# Side-chain replacements in a nanobody against a GNAT acetyltransferase

The target is a GNAT family acetyltransferase from Bifidobacterium: MDAITPQFALKLTDAHARDSDQVVLVALDDDHVIGFAELLRTPRPPIDRPEAAELASLYVLADRRRQGVGRMLVEAGKRAVGNDRLALWVAGFNDNAQGFYRHIGFHETGLTQTEDMGLELEMTNY

The starting nanobody, numbered sequentially along its chain, is: QVQLQESGGGLVQAGGSLRLSCAASGTLFEFYTMGWYRQAPGKQREWVAGINPDGTTNYADFVKGRFTISRDNAKNTVFLQMNSLKPEDTAVYYCNRKPANSGRALGPWGKGTQVTVSS

Predicted starting complex, target first:
Amino acid sequence: MDAITPQFALKLTDAHARDSDQVVLVALDDDHVIGFAELLRTPRPPIDRPEAAELASLYVLADRRRQGVGRMLVEAGKRAVGNDRLALWVAGFNDNAQGFYRHIGFHETGLTQTEDMGLELEMTNY
Amino acid sequence: QVQLQESGGGLVQAGGSLRLSCAASGTLFEFYTMGWYRQAPGKQREWVAGINPDGTTNYADFVKGRFTISRDNAKNTVFLQMNSLKPEDTAVYYCNRKPANSGRALGPWGKGTQVTVSS
């Protein structure tokens, strides 16, 4: 009888609607949600990258960060949308998120915008 | 898919108050960042307020101190308490999911709820 190892599971929600542009994944520790990702198969303007999907949201509980949850959500997201090429917006003031995205292979493209959260930077992983 | 239904709008005199509700269907409501938006005739839809999963809130400058966003995860509902209403607050109000780190609301949009503030 194997010992129970603490872990989290990834679960796809709403993914069964193949005509849906949206994919949502959650990370679960037992039955407790500790993070989620939302991806769009077709990026929203002003992202003008028909070859990519958009990582629209990535959220991990503050006390669960730096445990690989975000990386695993992004990797599972690529598989769920069937596209390894991702584009995203990240807040210009959010150095931690920018550092995380760079660590997993994203870089700034030079495109910026200003929205309800202020300056945002476009990043891609290709 | 998340489905959203707004209610609570109506006709009110300037200085009055209204409480809007947004009923959400689907799982994981408590883990979405939710937002309120509004659209006046002939204008673009604009963000009003947002509430994150951890309960932190943000507001557009034009509503500073007058509006309060809240959520009741047991009822899958987001609220917007609107106080000290002005005629320029007249608009159709919508709720939607707001991306946690950037961007515009994800859609699809509901029918919204009309708020009309008379002078």
């Amino acid at each position: 009888m194997d010992a129970i190892t603490p872990q989290f599971a990834l679960k796809l929600t709403d993914a069964h609607a193949r005509d849906s542009d949206q994919v949502v994944l959650v990370a679960l520790d037992d039955d407790h949600v500790i993070g989620f990702a939302e991806l769009l198969r077709t990026p929203r303007p002003p992202i003008d990258r028909p070859e990519a999907a958009e990582l629209a949201s990535l959220y991990v509980l503050a006390d669960r960060r730096r445990q690989g949850v975000g990386r695993m959500l992004v990797e599972a997201g690529k598989r769920a949308v069937g596209n390894d090429r991702l584009a995203l917006w990240v807040a210009g003031f959010n150095d931690n998120a920018q550092g995380f995205y760079r660590h997993i292979g994203f870089h700034e493209t030079g495109l910026t915008q200003t929205e309800d959260m202020g300056l945002e930077l476009e990043m891609t992983n290709y | 898919q998340v489905q959203l239904q707004e209610s609570g709008g109506g006709l009110v005199q300037a200085g009055g108050s209204l409480r809007l509700s947004c009923a959400a269907s689907g799982t994981l409501f408590e883990f979405y960042t939710m937002g309120w938006y509004r659209q006046a005739p002939g204008k673009q839809r604009e963000w009003v307020a947002g509430i994150n999963p951890d309960g932190t809130t943000n507001y557009a400058d034009f509503v500073k101190g007058r509006f309060t966003i809240s959520r009741d995860n047991a009822k899958n509902t987001v609220f917007l308490q609107m106080n000290s209403l002005k005629p320029e607050d007249t608009a159709v109000y919508y709720c939607n999911r707001k991306p946690a780190n950037s961007g515009r609301a994800l859609g699809p949009w509901g029918k919204g709820t009309q708020v009309t503030v008379s002078s």

Every structure and outcome described here is computed rather than measured.

1. The first variant makes the replacements L28→N, K98→I and R104→E in the starting nanobody, our initial reference. There, L28 in CDR1 rests on target T13, while in CDR3, K98 lies against target M117 and R104 forms a salt bridge with target E115. Predicted binding is weaker, so the reference stays. The variant cannot be placed reliably on the target. A glutamate facing E115 may be repelled, but its effect cannot be separated from the other changes.

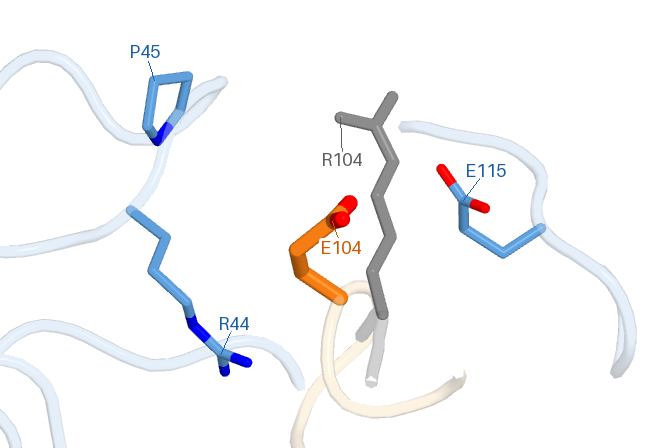
R104→E, with the old side chain in gray, the new one in orange and target R44, P45 and E115 in blue. Only one of the repeated predictions is pictured each time, with dashes for its possible hydrogen bonds; a bond that most other predictions lack is treated as absent in the text.

2. P99→R replaces a CDR3 proline that only grazes target R44, A56 and S57. Predicted affinity is about the same, and the proline stays. R99 forms a salt bridge with target E54 and binder F31 gains packing on target F36, Y59 and L61, while binder L28 leaves target T13. The cost of stripping water from the charges may offset the new contacts.

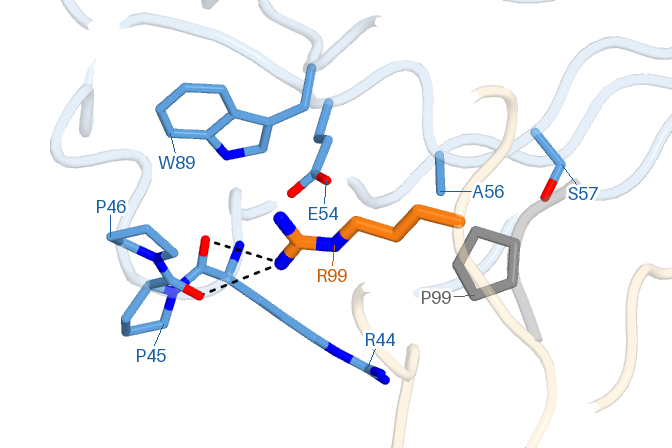
P99→R among target R44, E54, A56 and S57.

3. Y32→I, N101→L and S102→M come together. In the reference, Y32 brushes target V24, F36 and E38, N101 hydrogen-bonds to target Y101, and S102 lightly touches target W89, M117 and E120. The modelled interaction gets weaker, and all three are dropped. No dependable pose emerges. Leucine cannot make asparagine's side-chain hydrogen bond, which is one possible cause.

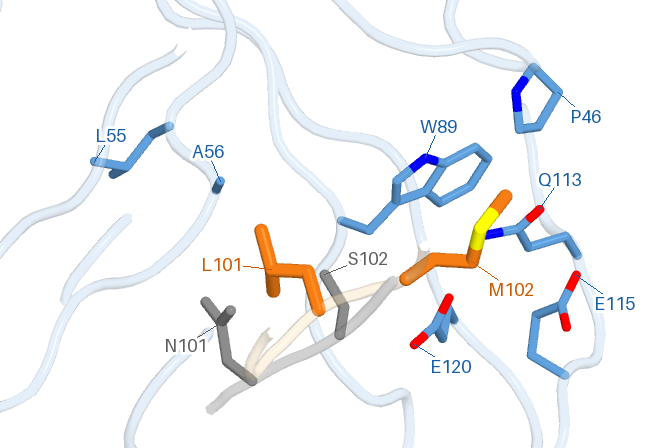
N101→L and S102→M near target L55, A56, W89 and E120.

4. This variant combines F31→I, P99→H and G103→K. Binder F31 sits against target V33, P99 skims target R44, A56 and S57, and the backbone of G103 hydrogen-bonds to target E120. Predicted affinity is lower, leaving the reference unchanged. The variant's placement is uncertain, though losing an aromatic ring or a flexible glycine could each disturb the fit.

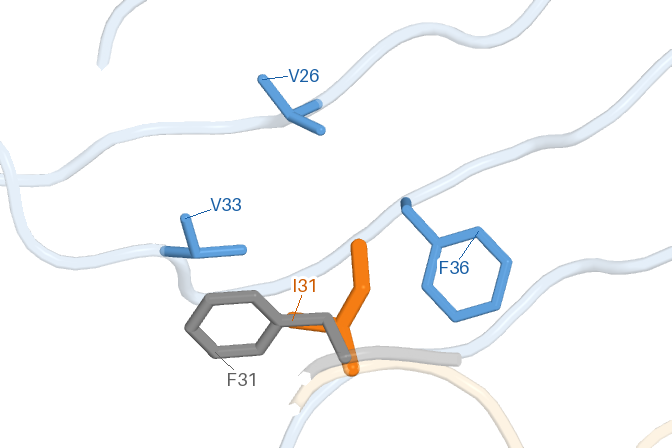
F31→I beside target V26, V33 and F36.

5. F31→L, S102→D and G103→E alter the ring on target V33, the serine near target W89, M117 and E120, and the glycine bonded to E120. The result is weaker predicted binding, and none is kept. There is no trustworthy pose to inspect, but the new carboxylates plausibly suit this site poorly, since target E115, D116 and E120 are already acidic.

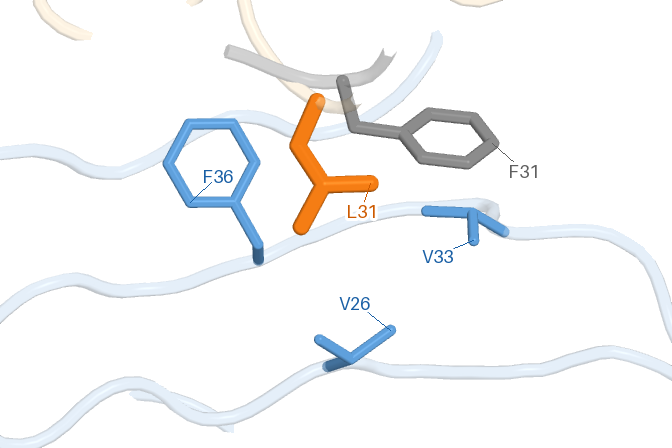
F31→L with target V26, V33 and F36.

6. L28→S shortens the CDR1 side chain that leans on target T13. The modelled interaction is essentially unchanged, so leucine is retained. Serine finds no lasting partner, while binder F31 and Y32 both settle against target F36. Either the contact with T13 matters little or the aromatic packing makes up for it.

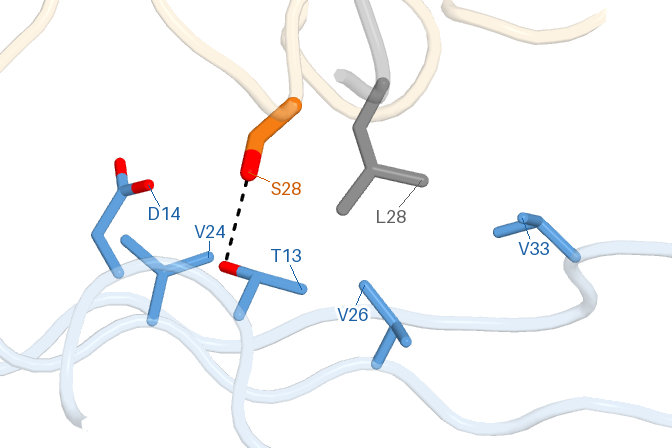
L28→S near target T13, V24, V26 and V33.

7. Next come T27→H, P99→W and S102→G. Binder T27 has no steady contact, P99 just reaches target R44, A56 and S57, and S102 grazes target W89, M117 and E120. Predicted affinity is higher, and this variant becomes the reference. W99 packs against target E38, L40, R44 and A56, the G102 backbone hydrogen-bonds to R44, and H27 remains unengaged. Binder A100 now rests on target S57, and N101 gains hydrogen bonds to the backbone of target L55 and A56. The large indole probably fills space that proline left open, although this variant does not isolate its effect.

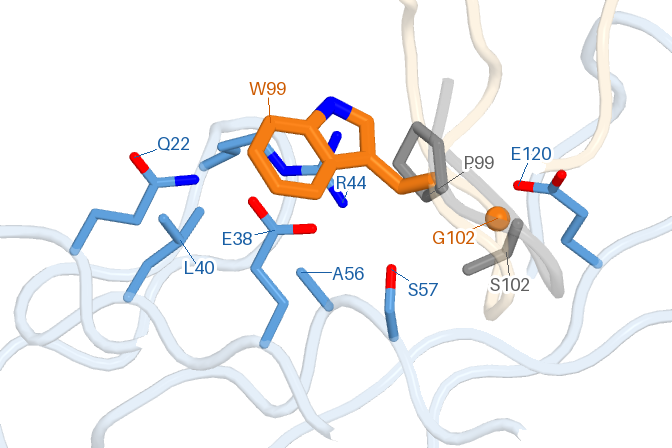
P99→W and S102→G with target E38, L40, R44, A56 and E120.

8. P53→L, G102→D and G103→R change a CDR2 proline lying on target Y59 and two glycines whose backbones bond to target R44 and E120, respectively. Predicted binding is much weaker, and the reference stands. The model settles on no clear pose. Side chains in place of both glycines may crowd or distort CDR3, and the lost proline could also contribute.

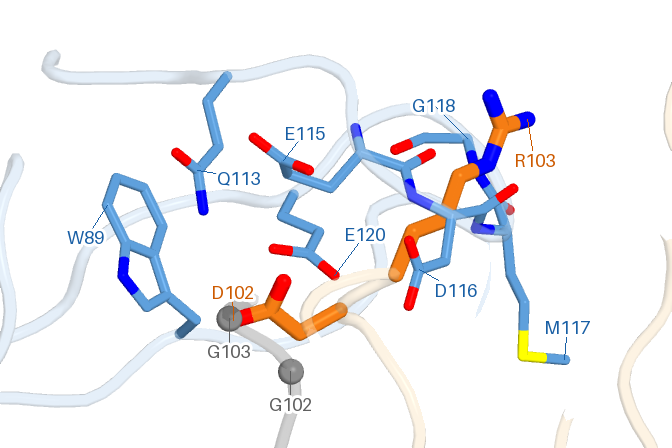
G103→R and G102→D laid onto the reference pose, near target W89, E115, M117 and E120.

9. G103→L alone replaces the glycine whose backbone bonds to target E120. The modelled interaction gets far weaker, so glycine stays. This single change is enough to leave the nanobody without a reliable placement. Glycine takes little room and allows backbone angles that other residues resist, and either property may be needed here.

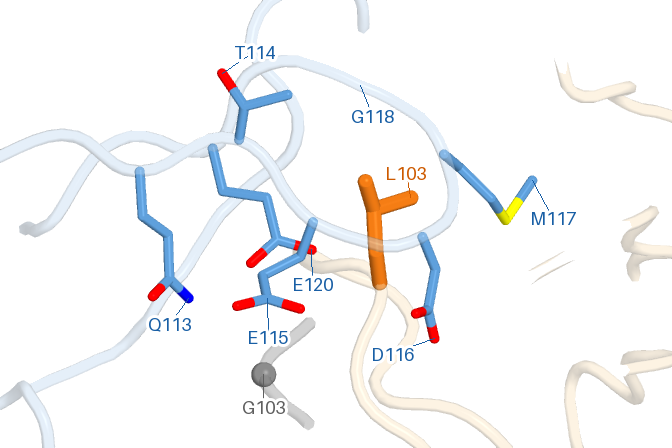
G103→L laid onto the reference pose, beside target Q113, E115, M117 and E120.

10. This variant carries F31→Y, N101→F and G102→Q. Reference F31 contacts target V33, F36, Y59 and L61, and G102 bonds to target R44. Binder N101 packs against target A56 and S57 and hydrogen-bonds to target Y101 and the backbone of L55, A56 and L58. Predicted affinity is much lower, and the set is discarded. No pose is convincing. A phenyl ring cannot reproduce asparagine's polar network, a likely cause, though the other replacements may share the blame.

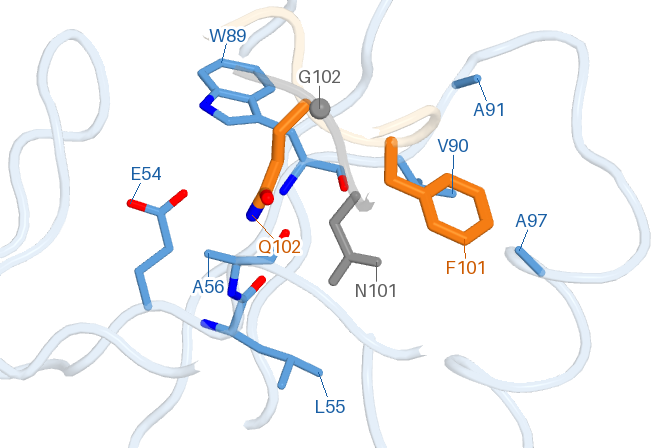
N101→F and G102→Q laid onto the reference pose, among target L55, A56, W89 and V90.

11. D54→P and N58→S in CDR2 accompany L106→Y in CDR3. Beforehand, D54 brushes target Y59, N58 lies on target M117 and L106 on target R44. Predicted binding is stronger, and all three enter the reference. P54 packs against Y59, S58 keeps the M117 contact, and Y106 lies against target R18 and hydrogen-bonds to target Q22. CDR1 adds packing on target I34, G35 and F36, while binder N101 loses its contacts with target S57 and L58, and G102 its bond to R44. Both proline against an aromatic ring and tyrosine's longer, polar reach could explain the gain.

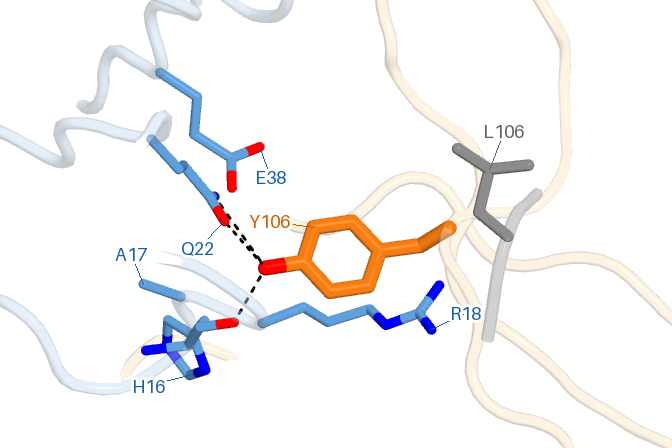
L106→Y with target H16, R18, Q22 and E38, the previous binder laid onto the variant's pose.

12. G103→E puts an acid at the position whose backbone bonds to target E120. Far weaker predicted binding follows, and the reference is kept. The pose is again unresolved. Repulsion from nearby target acids may contribute, but neutral leucine also fares badly, as do the combinations containing lysine or arginine. The shared problem is probably the loss of glycine itself.

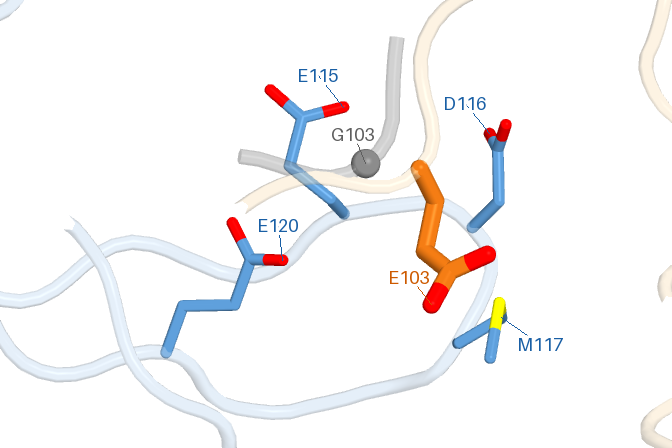
G103→E laid onto the reference pose, facing target E115, D116, M117 and E120.

13. F31→L, now on its own, replaces a ring that spans target V33, I34, G35, F36, Y59 and L61. The modelled interaction gets weaker, and phenylalanine remains. Leucine reaches only V33 and F36. Binder L28 also loses F36, and N101 trades a backbone bond to target R44 for packing on target S57. Hydrophobicity alone seems insufficient for a patch that a broad, flat ring covers more fully.

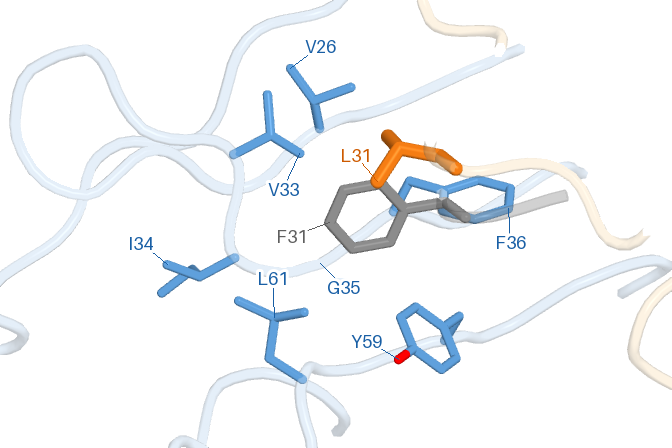
F31→L amid target V33, I34, G35, F36, Y59 and L61.

14. Y32→F, S58→D and N101→E are applied together. Binder Y32 rests on target F36 and S58 on target M117, while N101 hydrogen-bonds to target R44, L55, A56 and Y101 and packs against A56 and W89. Predicted affinity is far lower, so nothing carries forward. The variant has no credible pose. Glutamate is longer than asparagine and lacks its side-chain hydrogen-bond donor, so it may fit poorly against the target backbone. The other replacements are not tested separately.

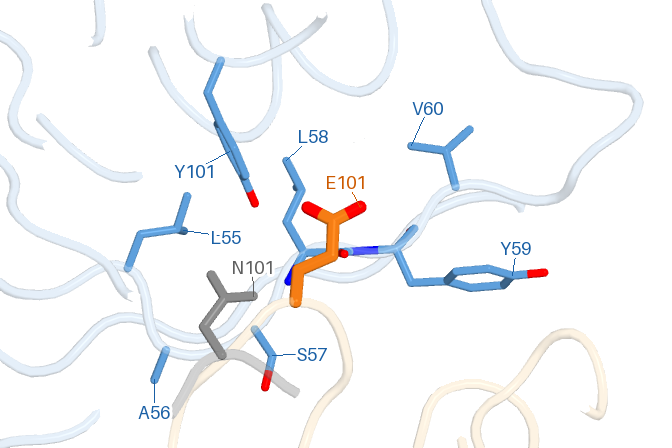
N101→E laid onto the reference pose, near target L55, A56, L58 and Y101.

15. R97→N replaces the CDR3 arginine that forms a salt bridge with target E38. Predicted binding weakens, and arginine is retained. Asparagine makes no persistent contact. Binder Y32 takes up E38 and K98 pairs with target E120, but F31 loses target I34 and G35, and framework W47 loses target M117. The rearranged contacts apparently cannot make up for the long, positive side chain.

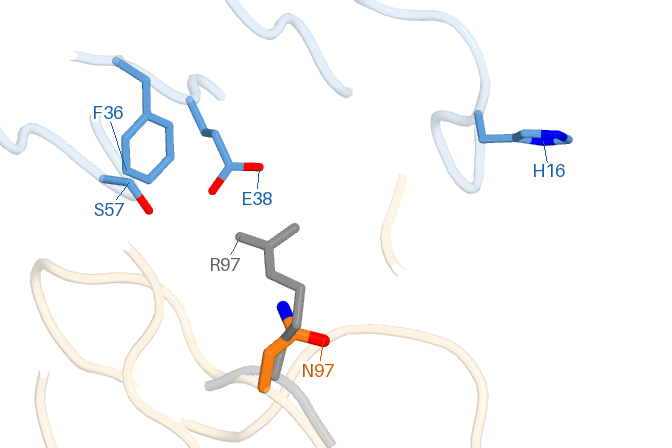
R97→N with target H16, F36, E38 and S57.

16. F31→Y, P54→F and G107→K affect the ring covering target V33 to F36, Y59 and L61, the proline on Y59, and a glycine grazing target R18. Predicted affinity is lower, and the reference holds. The nanobody shifts: Y31 now meets target T13, V26 and F36, F54 takes V33, I34, Y59 and L61, and K107 has no stable partner. Binder L28 moves from target V26, V33 and F36 to A15, while binder T33 and N52 engage Y59. F54 may compete for the patch that F31 occupied, or the added hydroxyl may drive Y31 away.

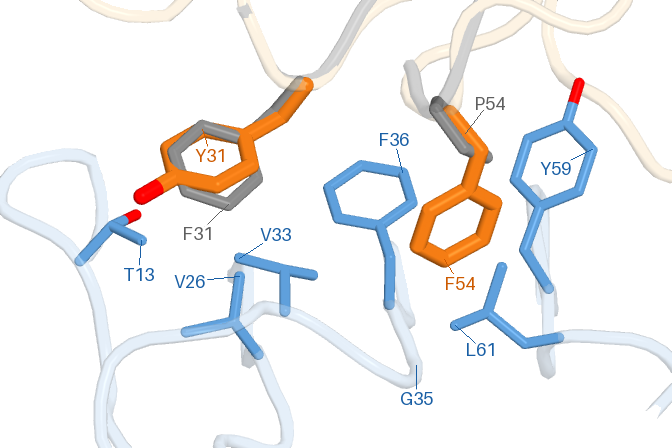
F31→Y and P54→F with target T13, V33, F36 and Y59, the reference laid onto the variant's pose.

17. G102→S restores the starting serine where glycine only skims target R44, W89, Q113, E115 and E120. The modelled interaction gets much stronger, making this the new reference. S102 packs against W89 and hydrogen-bonds to E120. Binder N101 gains packing on target S57 and bonds to the backbone of target L58 and W89, giving up those to R44 and L55, while binder L28 loses target F36. A small polar side chain probably steadies the loop. This suggests that variant 7 improved despite its glycine, although the surrounding sequence has since changed.

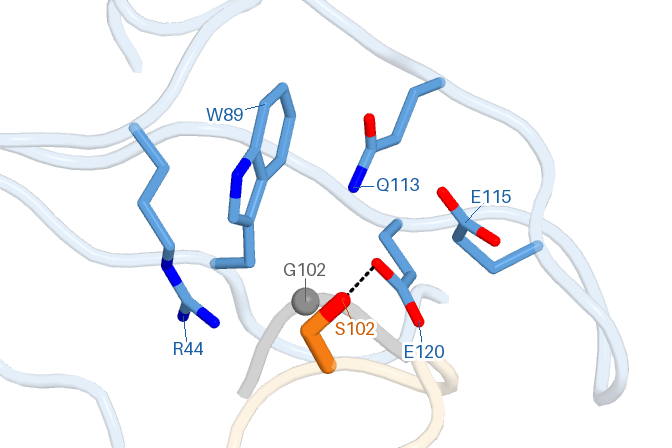
G102→S among target R44, W89, Q113, E115 and E120.

Variant 17 is the best overall, with much higher predicted affinity than the start and a confidently modelled interface. It carries T27→H, D54→P, N58→S, P99→W and L106→Y: QVQLQESGGGLVQAGGSLRLSCAASGHLFEFYTMGWYRQAPGKQREWVAGINPPGTTSYADFVKGRFTISRDNAKNTVFLQMNSLKPEDTAVYYCNRKWANSGRAYGPWGKGTQVTVSS

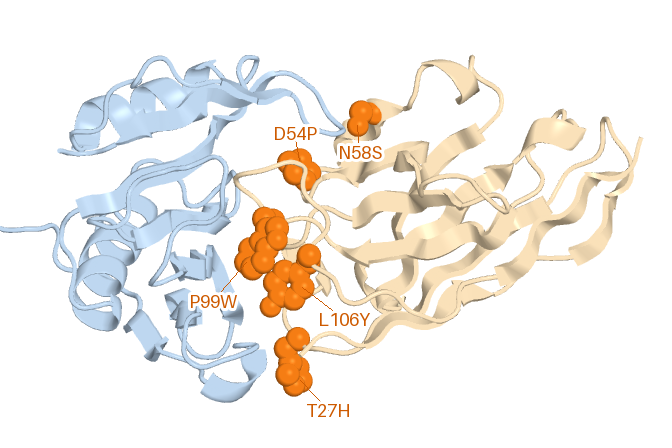
The whole final complex, with the target in pale blue, the binder in pale orange and side chains that differ from the start as orange spheres.

Against this target, the predictions favor a CDR3 with small residues at its center: asparagine at 101 to bond with the target's backbone and Y101, serine at 102 to meet target W89 and E120, and glycine at 103. Positive side chains flank them, with binder R97, K98 and R104 pairing with target E38, D116 and E115, respectively. Single replacements support R97, S102 and G103, whereas the case for the others rests on contacts and combined changes.

The predictions also favor phenylalanine at 31, covering the hydrophobic patch around target V33, F36, Y59 and L61. Tryptophan at 99, tyrosine at 106 and prolines at 53 and 54 extend the packing, though their individual contributions remain unknown. They disfavor replacing G103, shrinking F31 or removing the charge at 97 and, less certainly, placing bulky or acidic residues at 101 and 102.